Side chain substitutions in a nanobody against the toxin RelE

A methionine projects from a helix of the addiction module toxin RelE of unclassified Candidatus Micrarchaeota, offering a flexible, nonpolar side chain to a binding partner. The same helical stretch carries a histidine, a glutamate and a lysine, and a phenylalanine and a tryptophan lie nearby. This surface is the target for a ranked series of nanobody (VHH) variants.

Target sequence: MDSFEINFEPGWDKYFAKLDHPVQERILKKIMQLQSGIQSRHLKHGLSFFVEEIGGYRIAFKSDDTAKKRKVYFAGSHKDYEKWYKSQ

Starting nanobody sequence: QWQLVESGGGLVQAGGSLRLSCTASGFNFEILLMGWYRQTAGNEREWVAFIGRYGSTDYADSVKGRFTISRDNAKNTVYLQMNSLKPEDTAVYYCAALVATGSGLRFYWGQGTPVTVSS

Folding the sequences together gives this model.
């Protein structure tokens, strides 16, 4: 069974909470899909974050494939992602 | 104490229809999103469909046009109407929910309901 446990870093929703409800639902659907083994993953910035793209929006997460755990650190617009990432 | 309970699975001929139900009970927490996955032996669970609390829907390409997800928010129940069933739709179907708890967001799974589509 290759299902991943999904956890959320405190503060992950800072930018997410400001999004329109339909956009929030699109992002949540993608986050739920992180429980299933995604065939390919996007490695970005070399700092252990994987980034999933949904149109103009981004989810940043870390993945421990051995422990089958993923933790979401950010969800929001691409513009807010760049702001968030630079402050990490 | 919460639970997700699926029902409606069974044996059906190819081209037939089934309607699955999943009811969430015992929650004091808001359910943000409900959906369905399916799994065949030896494979990962495959996403099938999601519905948001405001009614937005999304479907896997393999089921678009044949399956319809709907939700009764008053009953915390989601339905999957499966039409034009094919043998490749044979799987255990799992209900899933994303729930806002007091300690954060949590994913929950139902026990699964088997569907067999015979040719």
């Amino acid at each position: 069974m290759d299902s991943f446990e999904i956890n959320f870093e405190p503060g992950w929703d800072k930018y997410f909470a400001k999004l329109d409800h339909p956009v929030q639902e699109r992002i949540l659907k993608k986050i739920m899909q992180l429980q299933s083994g995604i065939q390919s993953r996007h490695l970005k910035h070399g700092l252990s974050f994987f980034v999933e793209e949904i149109g103009g929006y981004r989810i940043a997460f870390k993945s421990d494939d051995t422990a089958k755990k993923r933790k979401v650190y950010f969800a929001g617009s691409h513009k807010d992602y760049e702001k968030w990432y630079k402050s990490q | 104490q919460w639970q997700l309970v699926e029902s409606g699975g069974g044996l059906v001929q190819a081209g037939g229809s089934l309607r699955l139900s999943c009811t969430a009970s015992g929650f004091n927490f808001e359910i943000l999103l409900m959906g369905w996955y399916r799994q065949t032996a030896g494979n990962e669970r495959e996403w099938v469909a999601f519905i948001g609390r405001y009614g937005s829907t999304d479907y896997a390409d393999s089921v678009k046009g044949r399956f319809t997800i709907s939700r009764d928010n008053a009953k915390n129940t989601v339905y999957l109407q499966m039409n034009s069933l094919k043998p490749e739709d044979t799987a255990v179907y799992y209900c899933a929910a994303l729930v806002a708890t007091g300690s954060g967001l949590r994913f929950y799974w139902g026990q699964g309901t088997p569907v067999t589509v015979s040719s």

All structures and outcomes come from computational prediction and scoring of the interface, and none is confirmed by experiment. Residues are numbered sequentially along each chain, without an antibody numbering scheme. Mutations are always in the nanobody, and each design is made from the incumbent, the best design so far.

Design 1 combines G52W and D58Q in CDR2 and is inferior to the starting design by the score. Beforehand, G52 grazes target E25 and D58 rests against target K29. The variant cannot be placed reliably on the target, so crowding by the tryptophan and loss of a negative charge beside the lysine are only possible explanations.

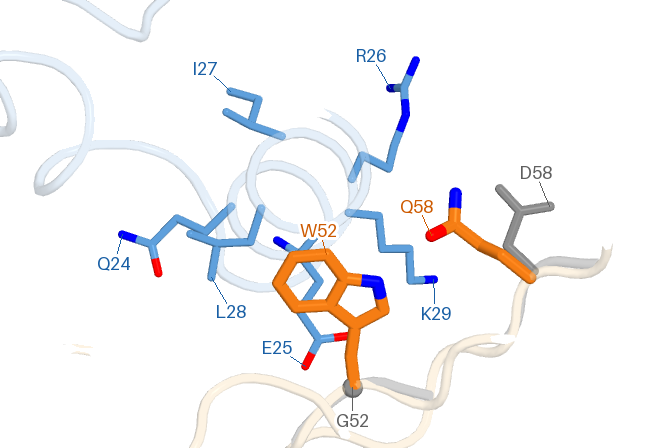
G52W and D58Q laid onto the earlier pose near target E25 and K29, with old side chains gray, new ones orange and target residues blue. In every panel, a dashed line is a polar contact in that particular model; the description keeps to bonds found in a majority of the models.

Design 2 carries L98W and L105M in CDR3, a pair expected to reduce affinity. L98 originally lies against target L28 and M32, and L105 against target F8 and W12. The new binding mode is uncertain. Both replacements are hydrophobic, which suggests that nonpolar character alone is not enough here.

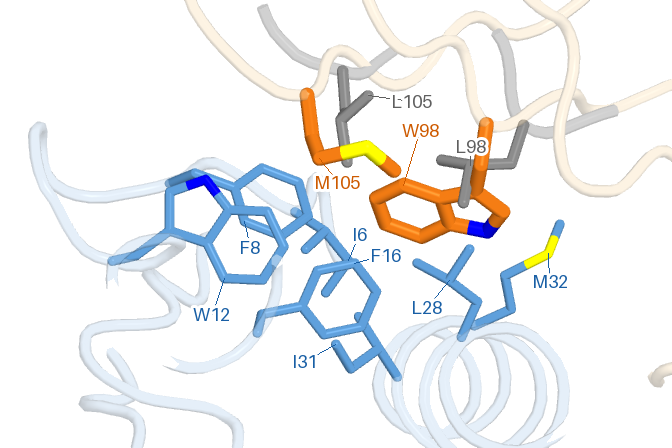
L98W and L105M with target F8, W12, L28 and M32.

Design 3 pairs F50Q in CDR2 with L105M, and scores below the incumbent. The F50 ring covers target K29, M32 and Q33, a job for which a polar amide is probably less suited. With no dependable structure for the variant, the two mutations cannot be told apart in their effects.

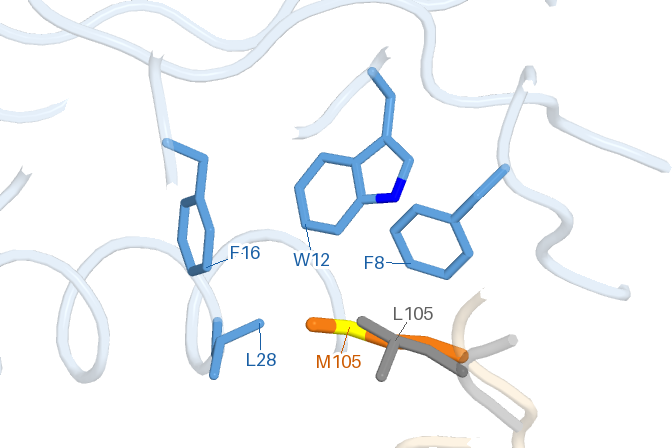
L105M with target F8, W12, F16 and L28.

Design 4 introduces L33A in CDR1 and L105G in CDR3. It is expected to enhance affinity greatly and becomes the incumbent. Where L33 touches target L28, K29 and M32, alanine reaches only L28. G105 exchanges packing against target F8 and W12 for a hydrogen bond between its backbone and that of F8. The nanobody shifts, giving up some packing by L32 and W47, while D58 gains a salt bridge to target K29. Smaller side chains may let it settle more favorably, although neither mutation is tested alone.

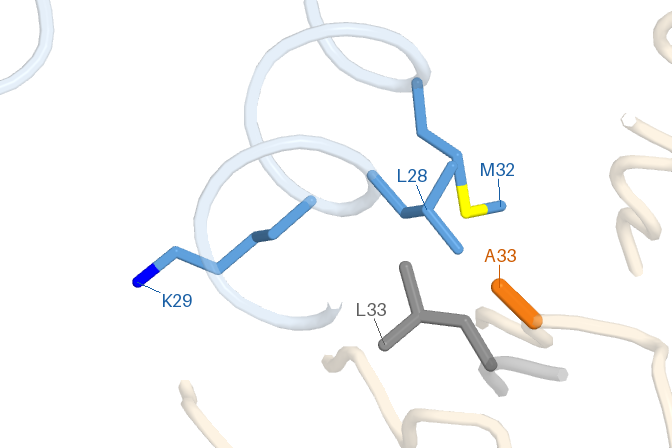
L33A with target L28, K29 and M32.

Design 5, with G52N and G55N in CDR2 and F107Y in CDR3, is far inferior by the score. In the incumbent, both glycines skim target E25, while F107 pairs its backbone with target I6 and lies against I6, M32 and Q35. No reliable pose emerges. The asparagines may strain the loop, or the added hydroxyl may sit poorly in a largely nonpolar contact.

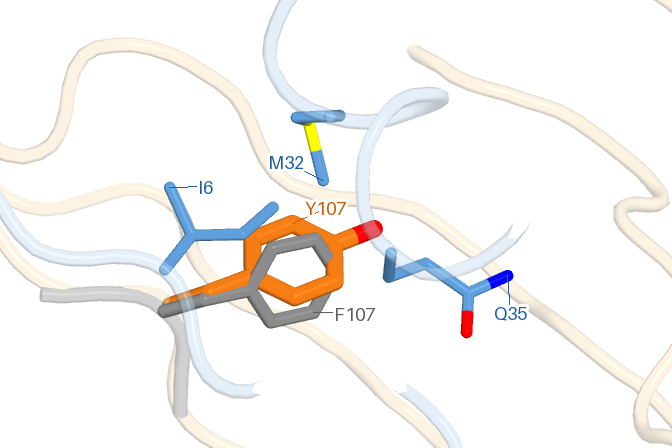
F107Y laid onto the earlier pose, with target I6, M32 and Q35.

Design 6 makes Y54Q in CDR2 with V99E and G104I in CDR3, and predicted affinity falls sharply. Q54 keeps the tyrosine's hydrogen bond and packing with target H21 but loses its packing and backbone hydrogen bond with E25. Nanobody S56 also loosens its hold on that glutamate. The CDR3 positions have little contact before or after, so weakened recognition of target E25 is a plausible cause.

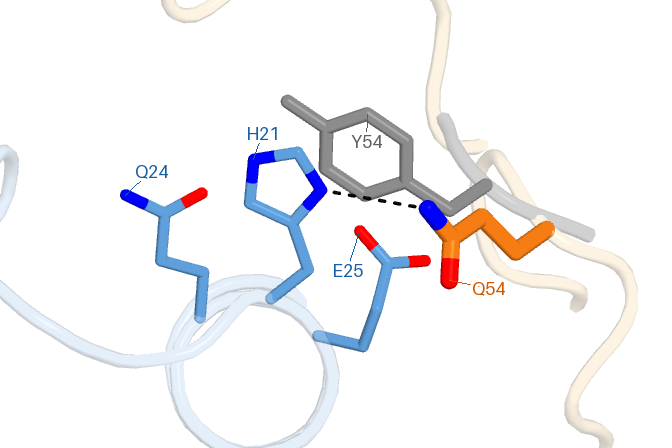
Y54Q with target H21, Q24 and E25.

Design 7 alters CDR3 through T101N, G102L and R106K, and is expected to reduce affinity greatly. N101 preserves a backbone hydrogen bond to target W12, and position 106 stays peripheral. L102 still bonds to target D13, and now leans on it, but the backbone link to target G11 disappears. Glycine permits backbone angles that other residues resist, and this loop may need them.

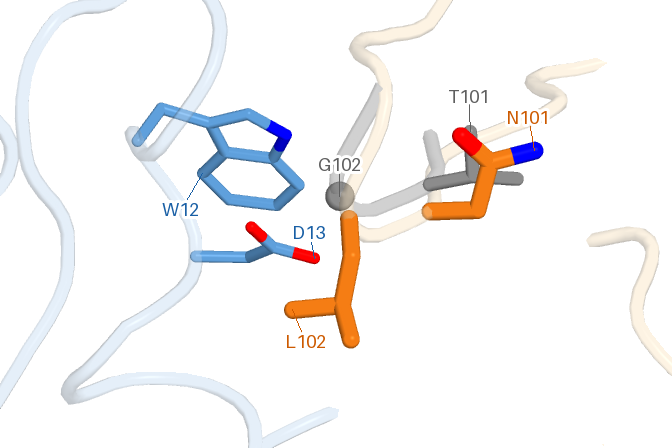
G102L and T101N with target W12 and D13.

Design 8, carrying A96D and V99A in CDR3, is superior by the score, and both mutations are kept. A96 only brushes target M32, whereas aspartate accepts a hydrogen bond from target Q35. Position 99 loses its faint contact with target F8. Framework residues Y37 and W47 close onto target M32, although some packing is lost elsewhere. The new polar bond is an attractive explanation, but V99A may contribute.

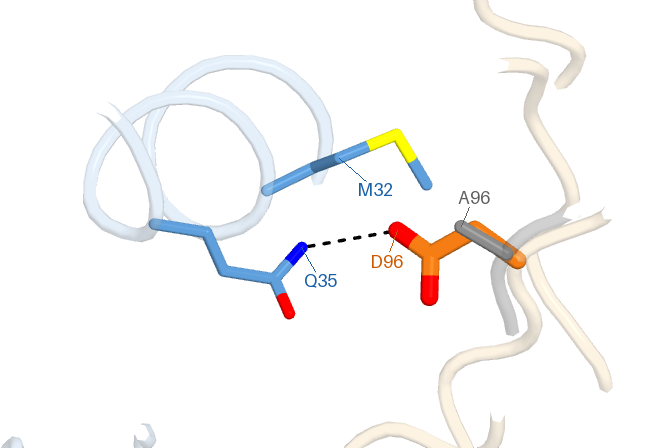
A96D with target M32 and Q35.

Design 9 combines G52R, Y54W and L98F and scores far below the incumbent. G52 sits beside target E25, Y54 engages H21 and E25, and L98 fits against F8 and L28. All three side chains grow, so crowding is conceivable, but the modelled complex is too uncertain to show it.

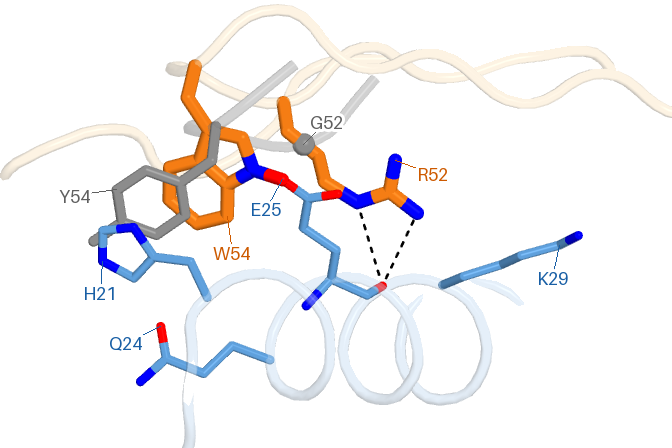
Y54W and G52R with target H21, Q24, E25 and K29.

Design 10 introduces A33G, D96A and T101R, with a large expected reduction in affinity. G33 loses a marginal contact with the target helix, A96 cannot bond to target Q35, and R101 lacks the threonine's backbone bond to target W12. Nanobody W47 also leaves target M32 and Q33. This partly reverses the contacts gained in design 8, supporting a role for D96 without isolating it.

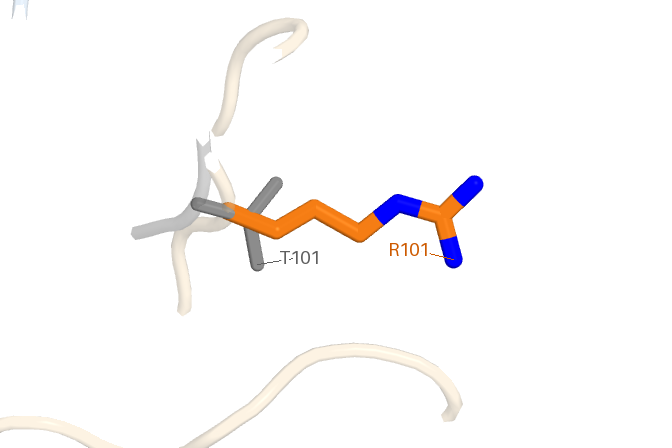
T101R, with no target residue near enough to be drawn.

Design 11 carries T101Y, G102H and G105I and is inferior by the score. Isoleucine turns a light touch into packing against target F8, W12 and I31. However, positions 101 and 102 surrender their backbone hydrogen bonds to target G11, W12 and D13. The added hydrophobic contact apparently fails to repay that loss.

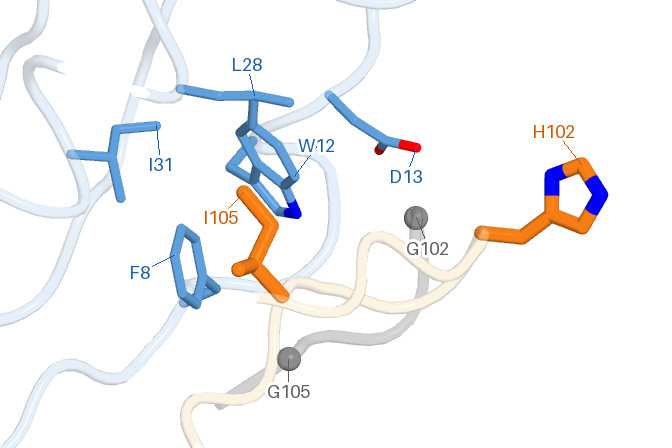
G105I and G102H with target F8, W12, D13 and I31.

Design 12 joins S56N in CDR2 to T101K, and is expected to reduce affinity. Serine bonds to target E25 through both backbone and hydroxyl, whereas asparagine merely rests against it. K101 loses the backbone bond to target W12. Nanobody R53 gains a salt bridge to E25, but this seems a poor exchange for the lost hydrogen bonds.

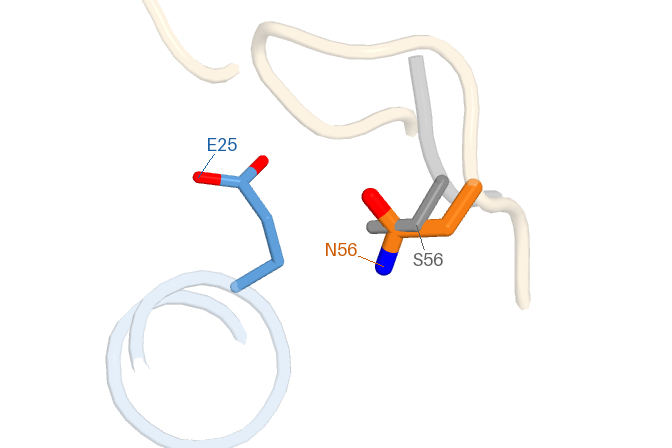
S56N with target E25.

Design 13, with Y54D and G105K, proves far inferior by the score. D54 loses the hydrogen bonds to target H21 and E25 and brings its negative charge close to the glutamate, where repulsion is likely. K105 gains a backbone bond to target N7, but framework Y37 and W47 no longer press against target M32.

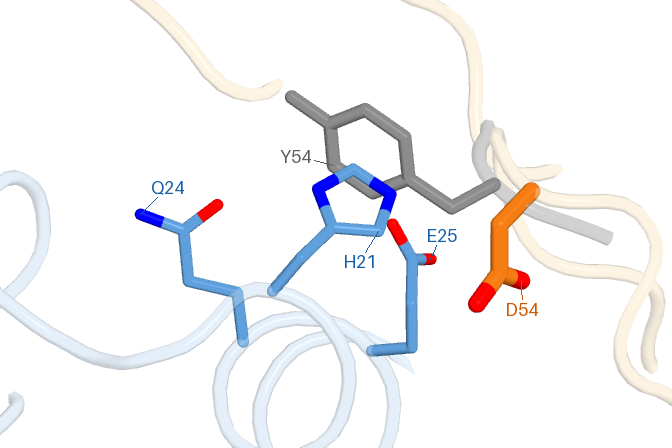
Y54D with target H21, Q24 and E25.

Design 14 combines Y54R, G55Y and D96E, and predicted affinity drops steeply. R54 reproduces the kinds of contact that tyrosine makes with target H21 and E25, and E96 still bonds to target Q35. Position 55 loses its backbone bond to E25, and W47 lifts off target M32. These modest changes do not readily explain so large a decline.

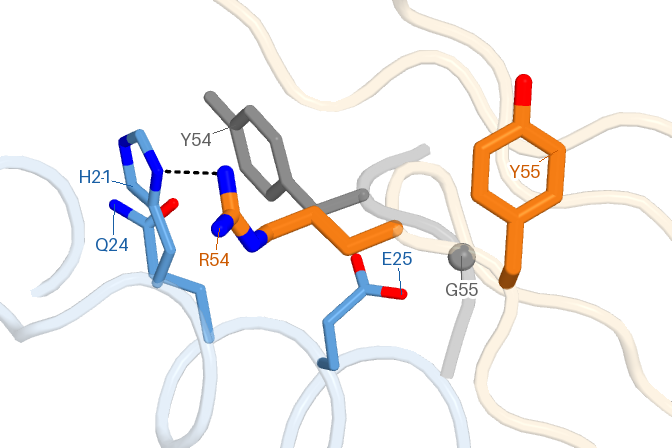
Y54R and G55Y with target H21, Q24 and E25.

Design 15 makes G55H, G102W and G105Q and ranks far beneath the incumbent. Q105 gains packing against target F8 and W12 and a hydrogen bond to the latter. Meanwhile H55 loses the backbone bond to target E25, and W102 those to target G11 and D13. As in design 11, new side chain contacts appear not to compensate for lost backbone bonds.

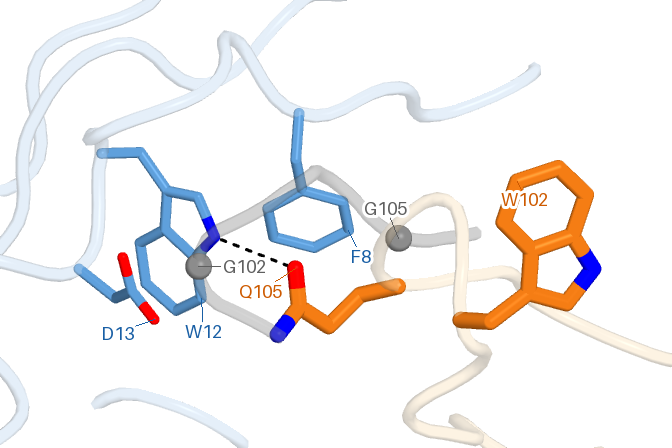
G105Q and G102W with target F8, W12 and D13.

Design 16 introduces Y54T, L98A and G104V, which together are expected to reduce affinity greatly. T54 bonds to target E25 but abandons H21. A98 loses the leucine's packing against target F8 and L28, presumably being too short, and position 104 remains marginal. The nanobody moves, and framework Y37 loses both its packing and its hydrogen bond with target M32.

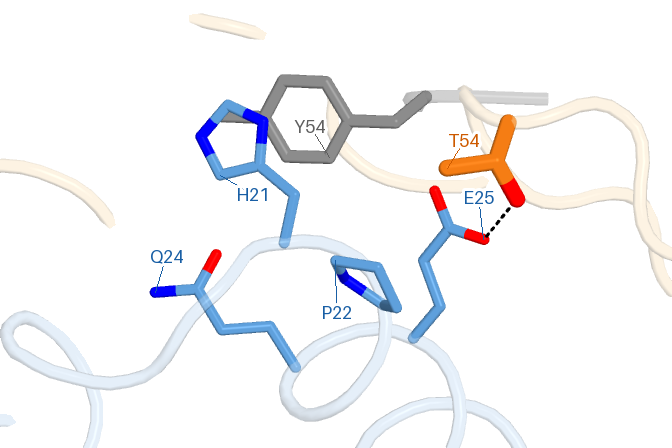
Y54T with target H21, P22, Q24 and E25.

Design 17 carries G55Y, T101R and G105A. It is superior by the score and replaces the incumbent. The methyl group of A105 settles against target F8 and W12, where glycine makes little contact, and Y55 retains the backbone bond to target E25. R101 loses its bond to target W12, but G102 takes that partner in place of G11, and S103 meets target P10. Alanine may add packing while leaving the loop anchored. G55Y and T101R each appear earlier in inferior designs, showing that a combined result cannot be assigned to each member.

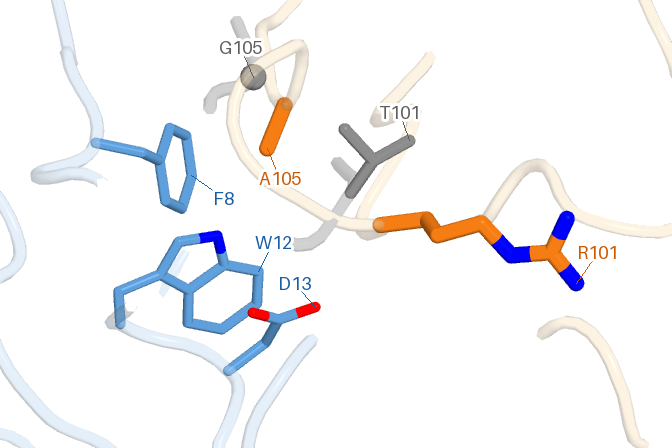
G105A and T101R with target F8, W12 and D13.

Design 18 combines G52A, Y55F and G102Y and is far inferior by the score. A52 makes closer contact with target E25, but F55 loses the backbone bond to it. Y102 lets go of target W12 and D13, and framework packing around target M32 recedes. The result again suggests that position 102 needs glycine.

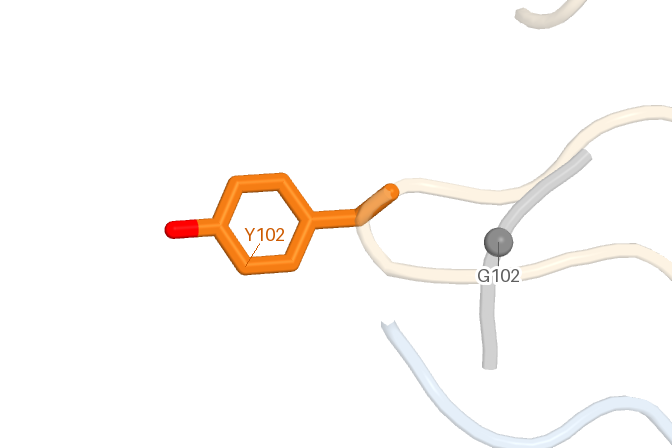
G102Y, with the old nanobody laid onto the new pose and no target residue near enough to be drawn.

Design 17 is the best overall, with predicted affinity far above that of the start. It differs from the starting nanobody by L33A, G55Y, A96D, V99A, T101R and L105A, and its interface is modelled with confidence.

Final nanobody sequence: QWQLVESGGGLVQAGGSLRLSCTASGFNFEILAMGWYRQTAGNEREWVAFIGRYYSTDYADSVKGRFTISRDNAKNTVYLQMNSLKPEDTAVYYCDALAARGSGARFYWGQGTPVTVSS

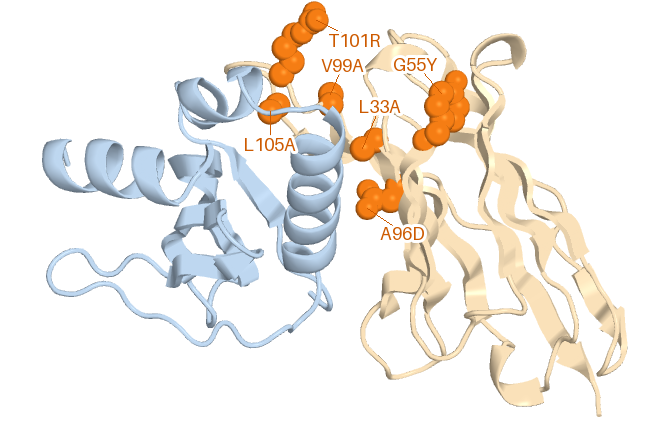
The final complex, with the target pale blue, the nanobody pale orange and side chains that differ from the start as orange spheres.

The predictions favor a binder that surrounds target M32 with aromatic side chains, here Y37, W47, F50 and F107, and bridges target F8 and L28 with a medium aliphatic residue, L98. Polar partners border this core. Nanobody D96 and W109 hydrogen bond to target Q35, while D58 and E44 form salt bridges with target K29 and K68, respectively. Target E25 is held by the CDR2 backbone from R53 to S56, with a tyrosine at 54 that also engages target H21.

Elsewhere the predictions favor small residues: alanine at nanobody position 33, alanine or glycine at 105, and glycine at 52 and at 102, whose backbone bonds to target W12 and D13. Since every design changes several positions, these preferences remain inferences. They argue against a negative charge beside target E25, against a much larger or smaller residue at nanobody position 98, and against bulk in CDR3 that gains packing at the expense of backbone hydrogen bonds.